Swaps in a minibinder against a Flavobacteriaceae KNR4-like protein

The target is a putative cell wall assembly/cell proliferation coordinating protein, a KNR4-like protein from Flavobacteriaceae.

Target sequence: MNLDEIITHWKKSGIKLNDASSVNEILELEEILKFKFPSSFKYLYSRINGFKDYDSNEHMFTIYPLERIKIEYFDNQNINFIPFCDYLVNSHQIGFSKLDSKIYINYITEKNFNDIVANTFEESLIEIINNSDKIY

Starting binder sequence: MSEYFFKITEEQLLEKIEKFLETGVVKKNEKIKESLRVVFGLPNPEVESLISEEDKELYRSYNEKLFEKHPEIKQRLEDYLNQ

All structures and binding changes here are computed predictions, not experimental observations.

Trial 1. The p.Ile8Tyr/p.Leu50Gly variant is predicted to bind better than the starting design and becomes the parent. Binder Tyr8 keeps isoleucine's contact with target Tyr54 and also reaches Val89. In a later loop, Leu50 lay against target Gln77, Glu110 and Lys111, whereas Gly50 hydrogen-bonds through its backbone to Gln77 and Thr109. Either the larger ring or the more pliable loop could explain the gain.

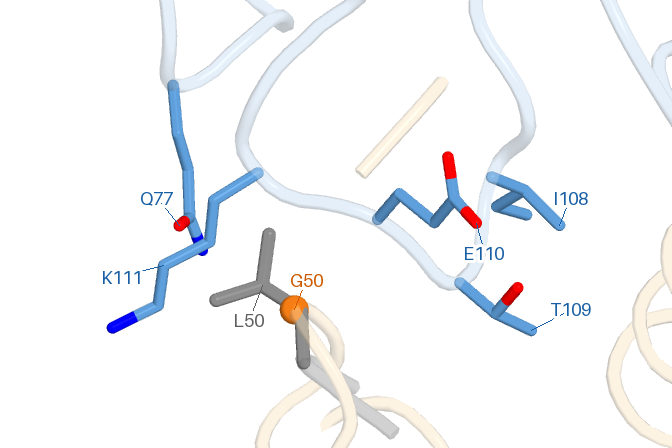
The p.Leu50Gly swap near target Gln77, Thr109, Glu110 and Lys111, with the old side chain gray, the new one orange and target residues blue. Dashes in these pictures mark polar contacts in a single prediction; the text counts only contacts that most of the models share.

Trial 2. The p.Tyr4Asp/p.Lys16Val/p.Ser35Leu/p.Ile51Trp variant is one to drop, with far weaker predicted binding. The model cannot place it reliably, so only the parent's contacts offer clues. There, Tyr4 rests on target Tyr54, Arg68 and Ile71, Lys16 on Leu88 and Val89, Ser35 on Ser91 and Ile108, and Ile51 on Ile108. Shrinking the first two and enlarging the others may spoil several fits at once.

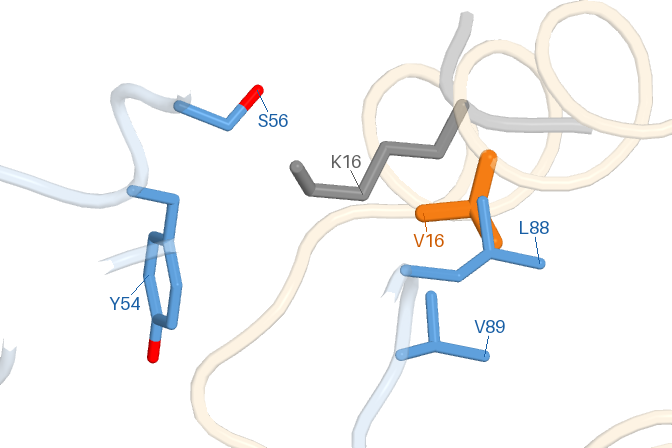
The p.Lys16Val swap, laid onto the parent's pose, near target Tyr54, Leu88 and Val89.

Trial 3. For p.Lys7Gln/p.Ile32Val/p.Ser35Ala/p.Ser49Glu, the computed verdict is beneficial, making this the parent. Gln7 hydrogen-bonds to target Tyr54, which lysine only grazed. In the binder's second helix, Val32 trades target Tyr107 for Tyr87 while keeping His92 and Tyr136. Ala35 still touches target Ser91 but gives up serine's hydrogen bond, and Glu49 stays peripheral. Smaller side chains may seat this helix better, since binder Val39 now reaches target Ile108.

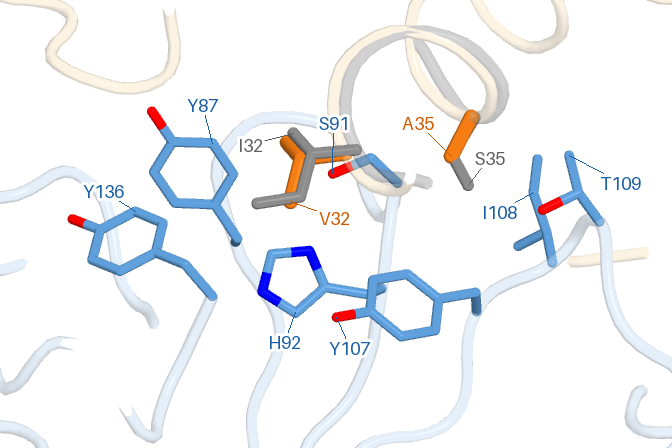
The p.Ile32Val/p.Ser35Ala swaps near target Tyr87, Ser91, His92, Tyr107 and Tyr136.

Trial 4. Where p.Phe5Lys/p.Asn29Ile/p.Ala35Phe/p.Gly50Pro is made, predicted affinity falls sharply. Lys5 loses the ring's contact with target Val89, Ile29 cannot repeat asparagine's hydrogen bond to the target Tyr136 backbone, and Pro50 loses the bond to target Thr109. Phe35 touches more than alanine did, adding target Asn90 and Ile108, but its bulk may displace the binder, whose first three residues also shed hydrogen bonds.

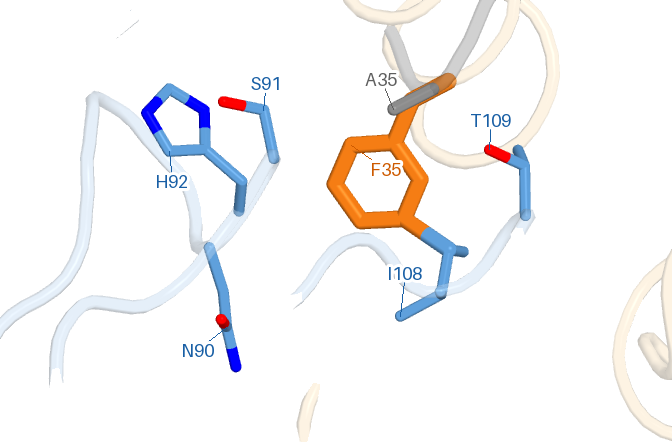
The p.Ala35Phe swap near target Asn90, Ser91 and Ile108.

Trial 5. The binding outlook for p.Lys31Glu/p.Val38Ile/p.Glu49Asp/p.Gly50Arg is negative in the model. Binder Lys31 formed salt bridges with target Glu110 and Asp115; glutamate instead puts a like charge beside Glu110, a plausible cause. Ile38 loses valine's fit against target Ile108, and Asp49 drifts away. Arg50 hydrogen-bonds to the target backbone at Tyr107, Ile108 and Glu110 without rescuing the variant.

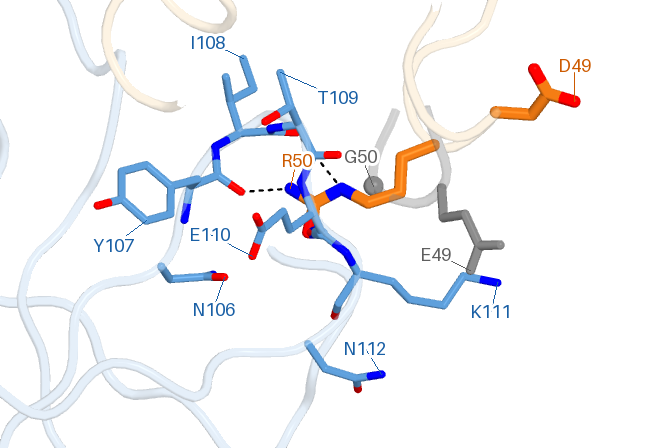
The p.Glu49Asp/p.Gly50Arg swaps near target Tyr107, Ile108, Thr109 and Glu110.

Trial 6. The expectation is that p.Thr23Asn/p.Phe40Thr greatly weakens binding. Binder Thr23 only brushed target Met60, so its loss of contact seems minor. Phe40, in the second helix, covered target Val89, and the short, polar threonine no longer reaches it. That lost hydrophobic contact is the likelier explanation.

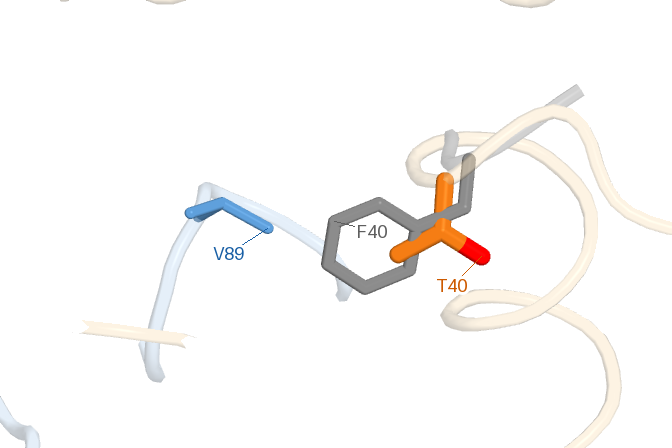
The p.Phe40Thr swap near target Val89.

Trial 7. The p.Ser2Gly/p.Glu3Gln/p.Tyr8Lys/p.Ala35Val variant is predicted to bind worse. Gly2 exchanges serine's hydrogen bonds to target Glu72 and Asn90 for a backbone bond to Asp75. Gln3 removes a like charge near target Asp75 but loses Ile71, while Lys8 abandons target Tyr54 and Val89. Val35 touches more of the target, yet may nudge the helix, as binder Asn29 and Lys31 each lose a polar contact.

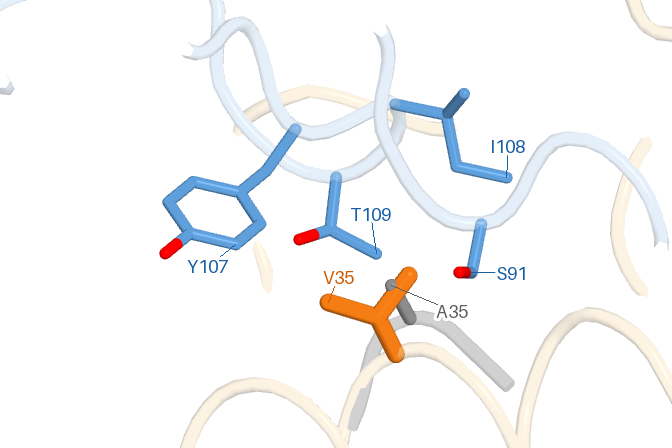
The p.Ala35Val swap near target Ser91, Tyr107, Ile108 and Thr109.

Trial 8. The p.Leu13Val/p.Phe20Ile/p.Gly24Tyr/p.Glu49Val variant is set aside, its modelled binding far weaker. Phe20, in the binder's first helix, spanned target Met60, Tyr87 and Leu88, but isoleucine retains only Leu88. The other three positions had only glancing contacts, which points toward the missing ring, although effects on the binder's own fold remain possible.

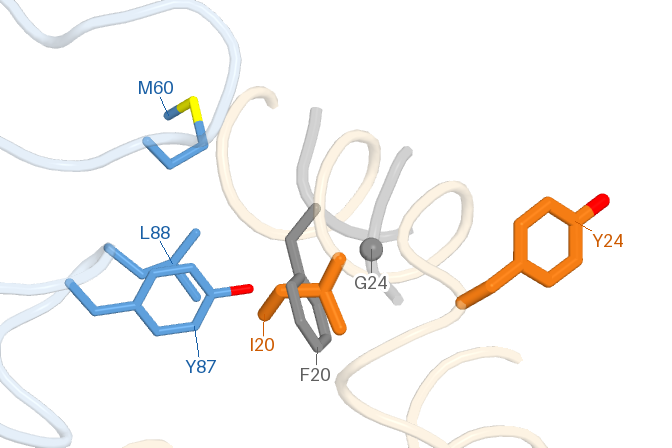
The p.Phe20Ile/p.Gly24Tyr swaps near target Met60, Tyr87 and Leu88.

Trial 9. For p.Met1His/p.Tyr4His/p.Lys16Trp/p.Lys31Trp, the computed verdict is strongly detrimental. His1 loses the backbone bond to target Asp75, and His4 fails to fill tyrosine's place against Tyr54, Arg68 and Ile71. Trp16 adds contact with target Met60, while Trp31 keeps target Tyr107 but forfeits both salt bridges. Aromatic bulk seems a poor substitute for charge beside those acidic residues.

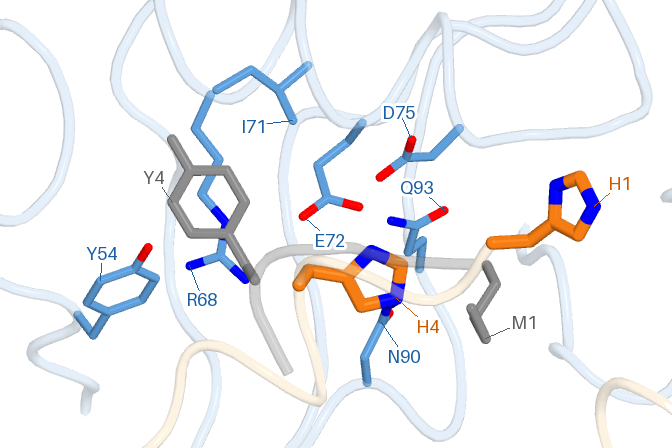
The p.Met1His/p.Tyr4His swaps near target Tyr54, Arg68, Ile71 and Asp75.

Trial 10. With p.Ser2Thr/p.Glu3Tyr/p.Tyr4Arg/p.Lys16Leu, predicted affinity drops. Thr2 bonds to target Asp75 instead of Glu72 and Asn90, Tyr3 finds no lasting partner, and Leu16 shifts from target Val89 to Leu88. Arg4 gains a salt bridge with target Glu72 but loses Ile71 and sits near the positive Arg68. This mixed-charge patch may suit a neutral ring better.

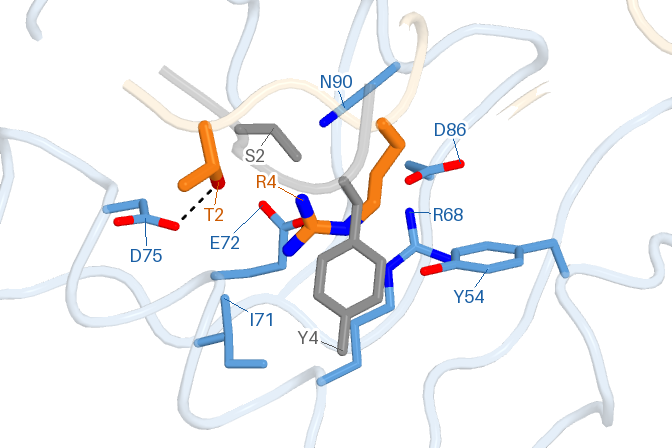
The p.Ser2Thr/p.Tyr4Arg swaps near target Tyr54, Arg68, Glu72 and Asp75.

Trial 11. The modelled outlook for p.Ser2Asn/p.Tyr4Trp/p.Lys31Ser/p.Val38Trp is strongly negative. Trp4 keeps tyrosine's partners, but Asn2 loses the bond to target Glu72, and Ser31 offers a hydrogen bond to target Glu110 in place of the salt bridges. Trp38 loses target Ile108 and may crowd Thr109, from which binder Glu48 and Gly50 both separate.

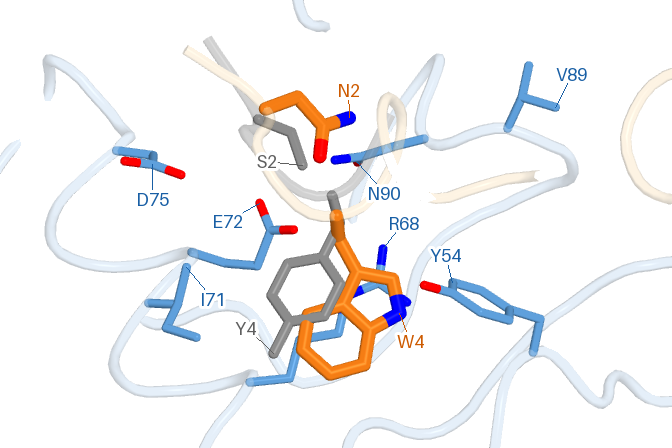
The p.Ser2Asn/p.Tyr4Trp swaps near target Tyr54, Arg68, Ile71, Glu72 and Asn90.

Trial 12. The model suggests that p.Lys19Ile/p.Phe20Asn/p.Glu48Lys/p.Gly50Glu weakens binding. Ile19 touches target Met60 as lysine did. Asn20 hydrogen-bonds to target Tyr87 but loses Met60 and offers little hydrophobic surface. Lys48 withdraws from target Thr109, and Glu50 replaces glycine's backbone bond to Thr109 with side-chain contacts. The new contacts apparently do not repay those losses.

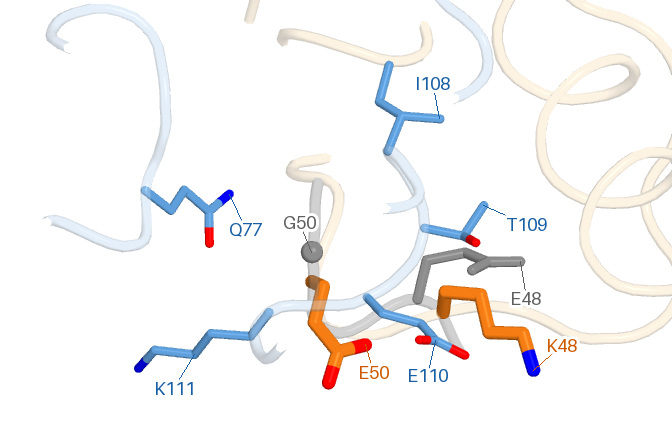
The p.Glu48Lys/p.Gly50Glu swaps near target Gln77, Thr109, Glu110 and Lys111.

Trial 13. The p.Phe5Glu/p.Lys16Glu/p.Ala35Leu/p.Phe40Leu variant is predicted to bind far worse. No dependable complex emerges. In the parent, binder Phe5, Lys16 and Phe40 all meet target Val89, so two acids and a smaller side chain could disrupt that hydrophobic cluster. Leu35 may also be too large beside target Ser91.

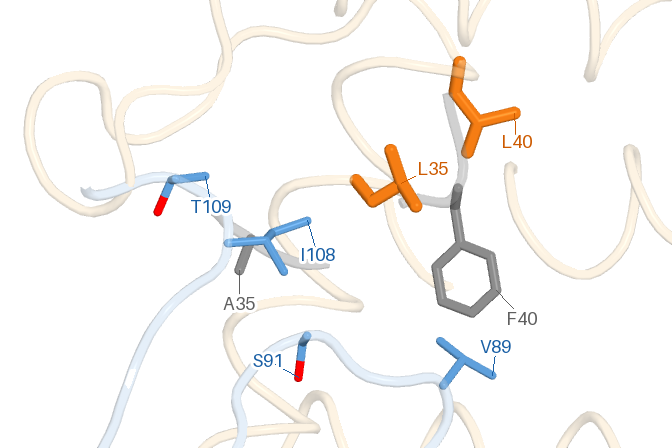
The p.Ala35Leu/p.Phe40Leu swaps, laid onto the parent's pose, near target Val89, Ser91 and Ile108.

Trial 14. The p.Lys19Gln/p.Lys31Gln/p.Glu34Asn/p.Leu36Asp variant brings no predicted gain or loss, and the parent stays. Gln19 keeps target Met60, and Asn34 remains marginal. Gln31 stays against target Tyr107 and hydrogen-bonds to Glu110, suggesting that the salt bridges are replaceable in this combination. Asp36 retains leucine's contact with target Leu88 and adds a hydrogen bond to Ser91, which may compensate.

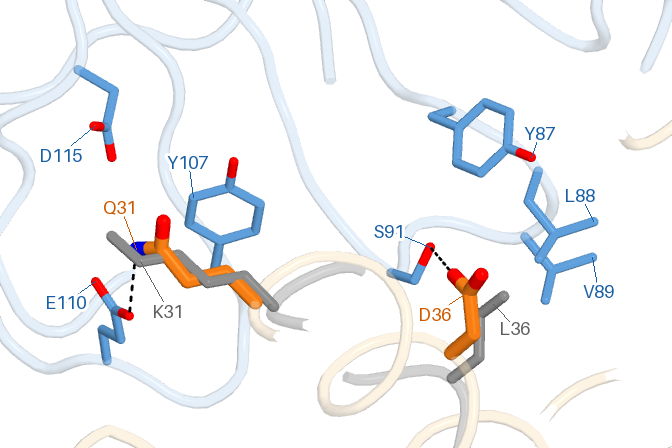
The p.Lys31Gln/p.Leu36Asp swaps near target Leu88, Ser91, Tyr107, Glu110 and Asp115.

Trial 15. For p.Glu3Val/p.Val39His, the computed verdict is detrimental. Val3 keeps the backbone bond to target Asp75 but loses Ile71. His39 retains target Val89 and Ile108 and adds a hydrogen bond to the Val89 backbone. A polar ring may fit poorly between these hydrophobic residues, and binder Glu48 and Gly50 lose their hold on target Thr109.

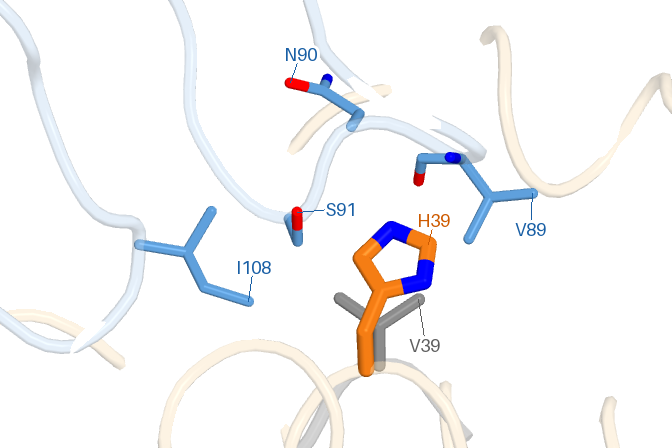
The p.Val39His swap near target Val89 and Ile108.

Trial 16. Where p.Phe5Gln/p.Lys19Gly/p.Gly24Ser/p.Leu36Val is made, predicted affinity climbs, and this variant becomes the parent. Gln5 replaces a hydrophobic contact with hydrogen bonds to the target's Val89 backbone and Asn90, while binder Ser2 shifts from Asn90 to Asp75. Gly19 and Ser24 have little or no contact, and Val36 keeps target Leu88 but releases Ser91. The glutamine is an appealing explanation, though nothing isolates it.

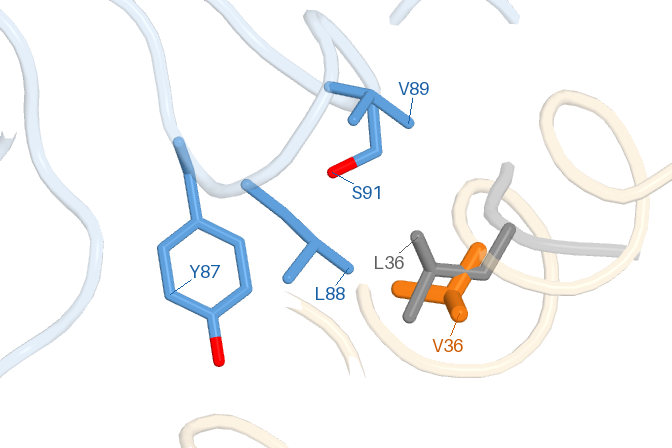
The p.Leu36Val swap near target Leu88 and Ser91.

Trial 17. The predicted outlook for p.Gln12Leu/p.Ala35Arg/p.Val39Phe/p.Tyr59Glu is strongly negative. Leu12 loses glutamine's hydrogen bond to the target Asp53 backbone. Arg35 bonds to the target Asn90 backbone, but Phe39 keeps only Val89, giving up Ser91 and Ile108. Glu59, in the binder's third helix, also leaves target Ile108. Bulk at 35 and 39 may again unseat the second helix.

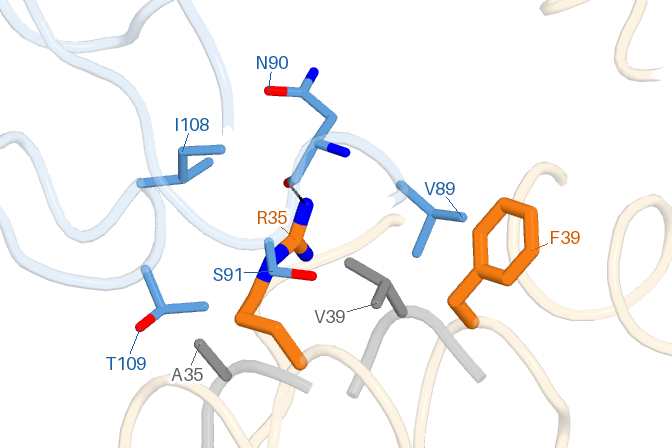
The p.Ala35Arg/p.Val39Phe swaps near target Val89, Asn90, Ser91 and Ile108.

Trial 18. The expectation is that p.Glu3Leu/p.Gln7Thr/p.Lys31Gly/p.Val36Ala greatly weakens binding. Leu3 loses target Ile71, although Thr7 hydrogen-bonds to target Tyr54. Gly31 removes the salt bridges and most contact with target Tyr107, and Ala36 scarcely reaches target Leu88. Trimming seems to go too far here, and glycine may also destabilize the helix.

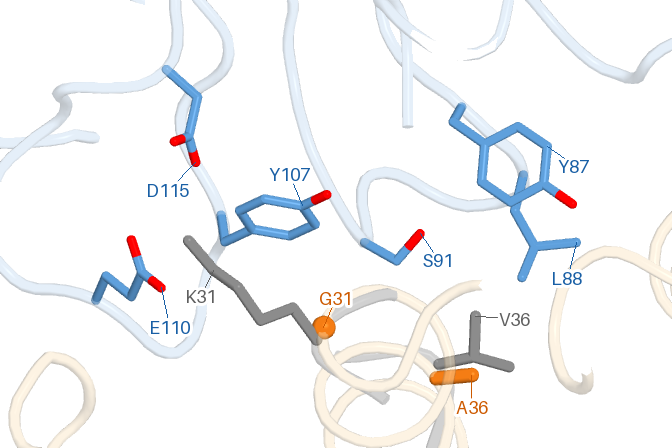
The p.Lys31Gly/p.Val36Ala swaps near target Leu88, Tyr107, Glu110 and Asp115.

The best design is the trial 16 variant, which carries the swaps from trials 1, 3 and 16. It is predicted to bind far better than the start, with a confidently modelled interface.

Final binder sequence: MSEYQFQYTEEQLLEKIEGFLETSVVKKNEKVKEAVRVVFGLPNPEVEEGISEEDKELYRSYNEKLFEKHPEIKQRLEDYLNQ

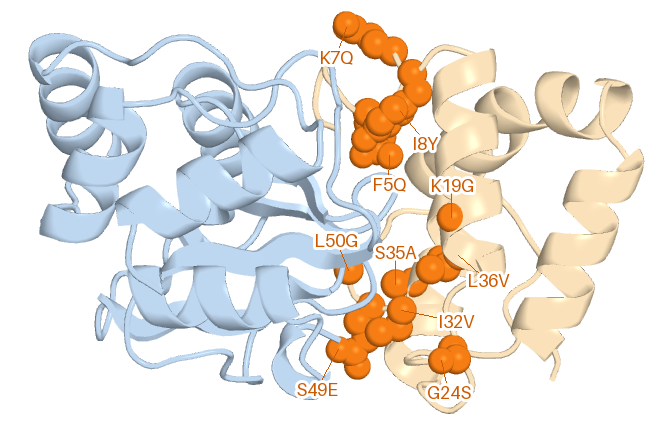
The final complex, with the target pale blue, the binder pale orange and side chains that differ from the start as orange spheres.

Every trial combines swaps, so preferences at single positions are inferences. The predictions favor aromatic binder residues over the target's hydrophobic patches: Tyr4 and Tyr8 around target Tyr54, and Phe20 and Phe40 around target Tyr87, Leu88 and Val89. Along the second helix they favor compact side chains, with alanine at 35 facing target Ser91 and valines at 32, 36, 38 and 39.

The favored polar contacts join binder Ser2 to target Glu72 and Asp75, Gln5 to Asn90, and Gln12, Lys16 and Asn29 to the target backbone. Binder position 31 suits a long hydrogen-bond donor, lysine or perhaps glutamine, near target Tyr107 and Glu110. Glycine is favored at binder position 50, although it makes no lasting contact in the final model.

The predictions argue against enlarging binder positions 35, 38 or 39, removing the rings at 4, 8, 20 or 40, and placing an acid or glycine at 31. An extra hydrogen bond rarely appears to make up for a disturbed fit.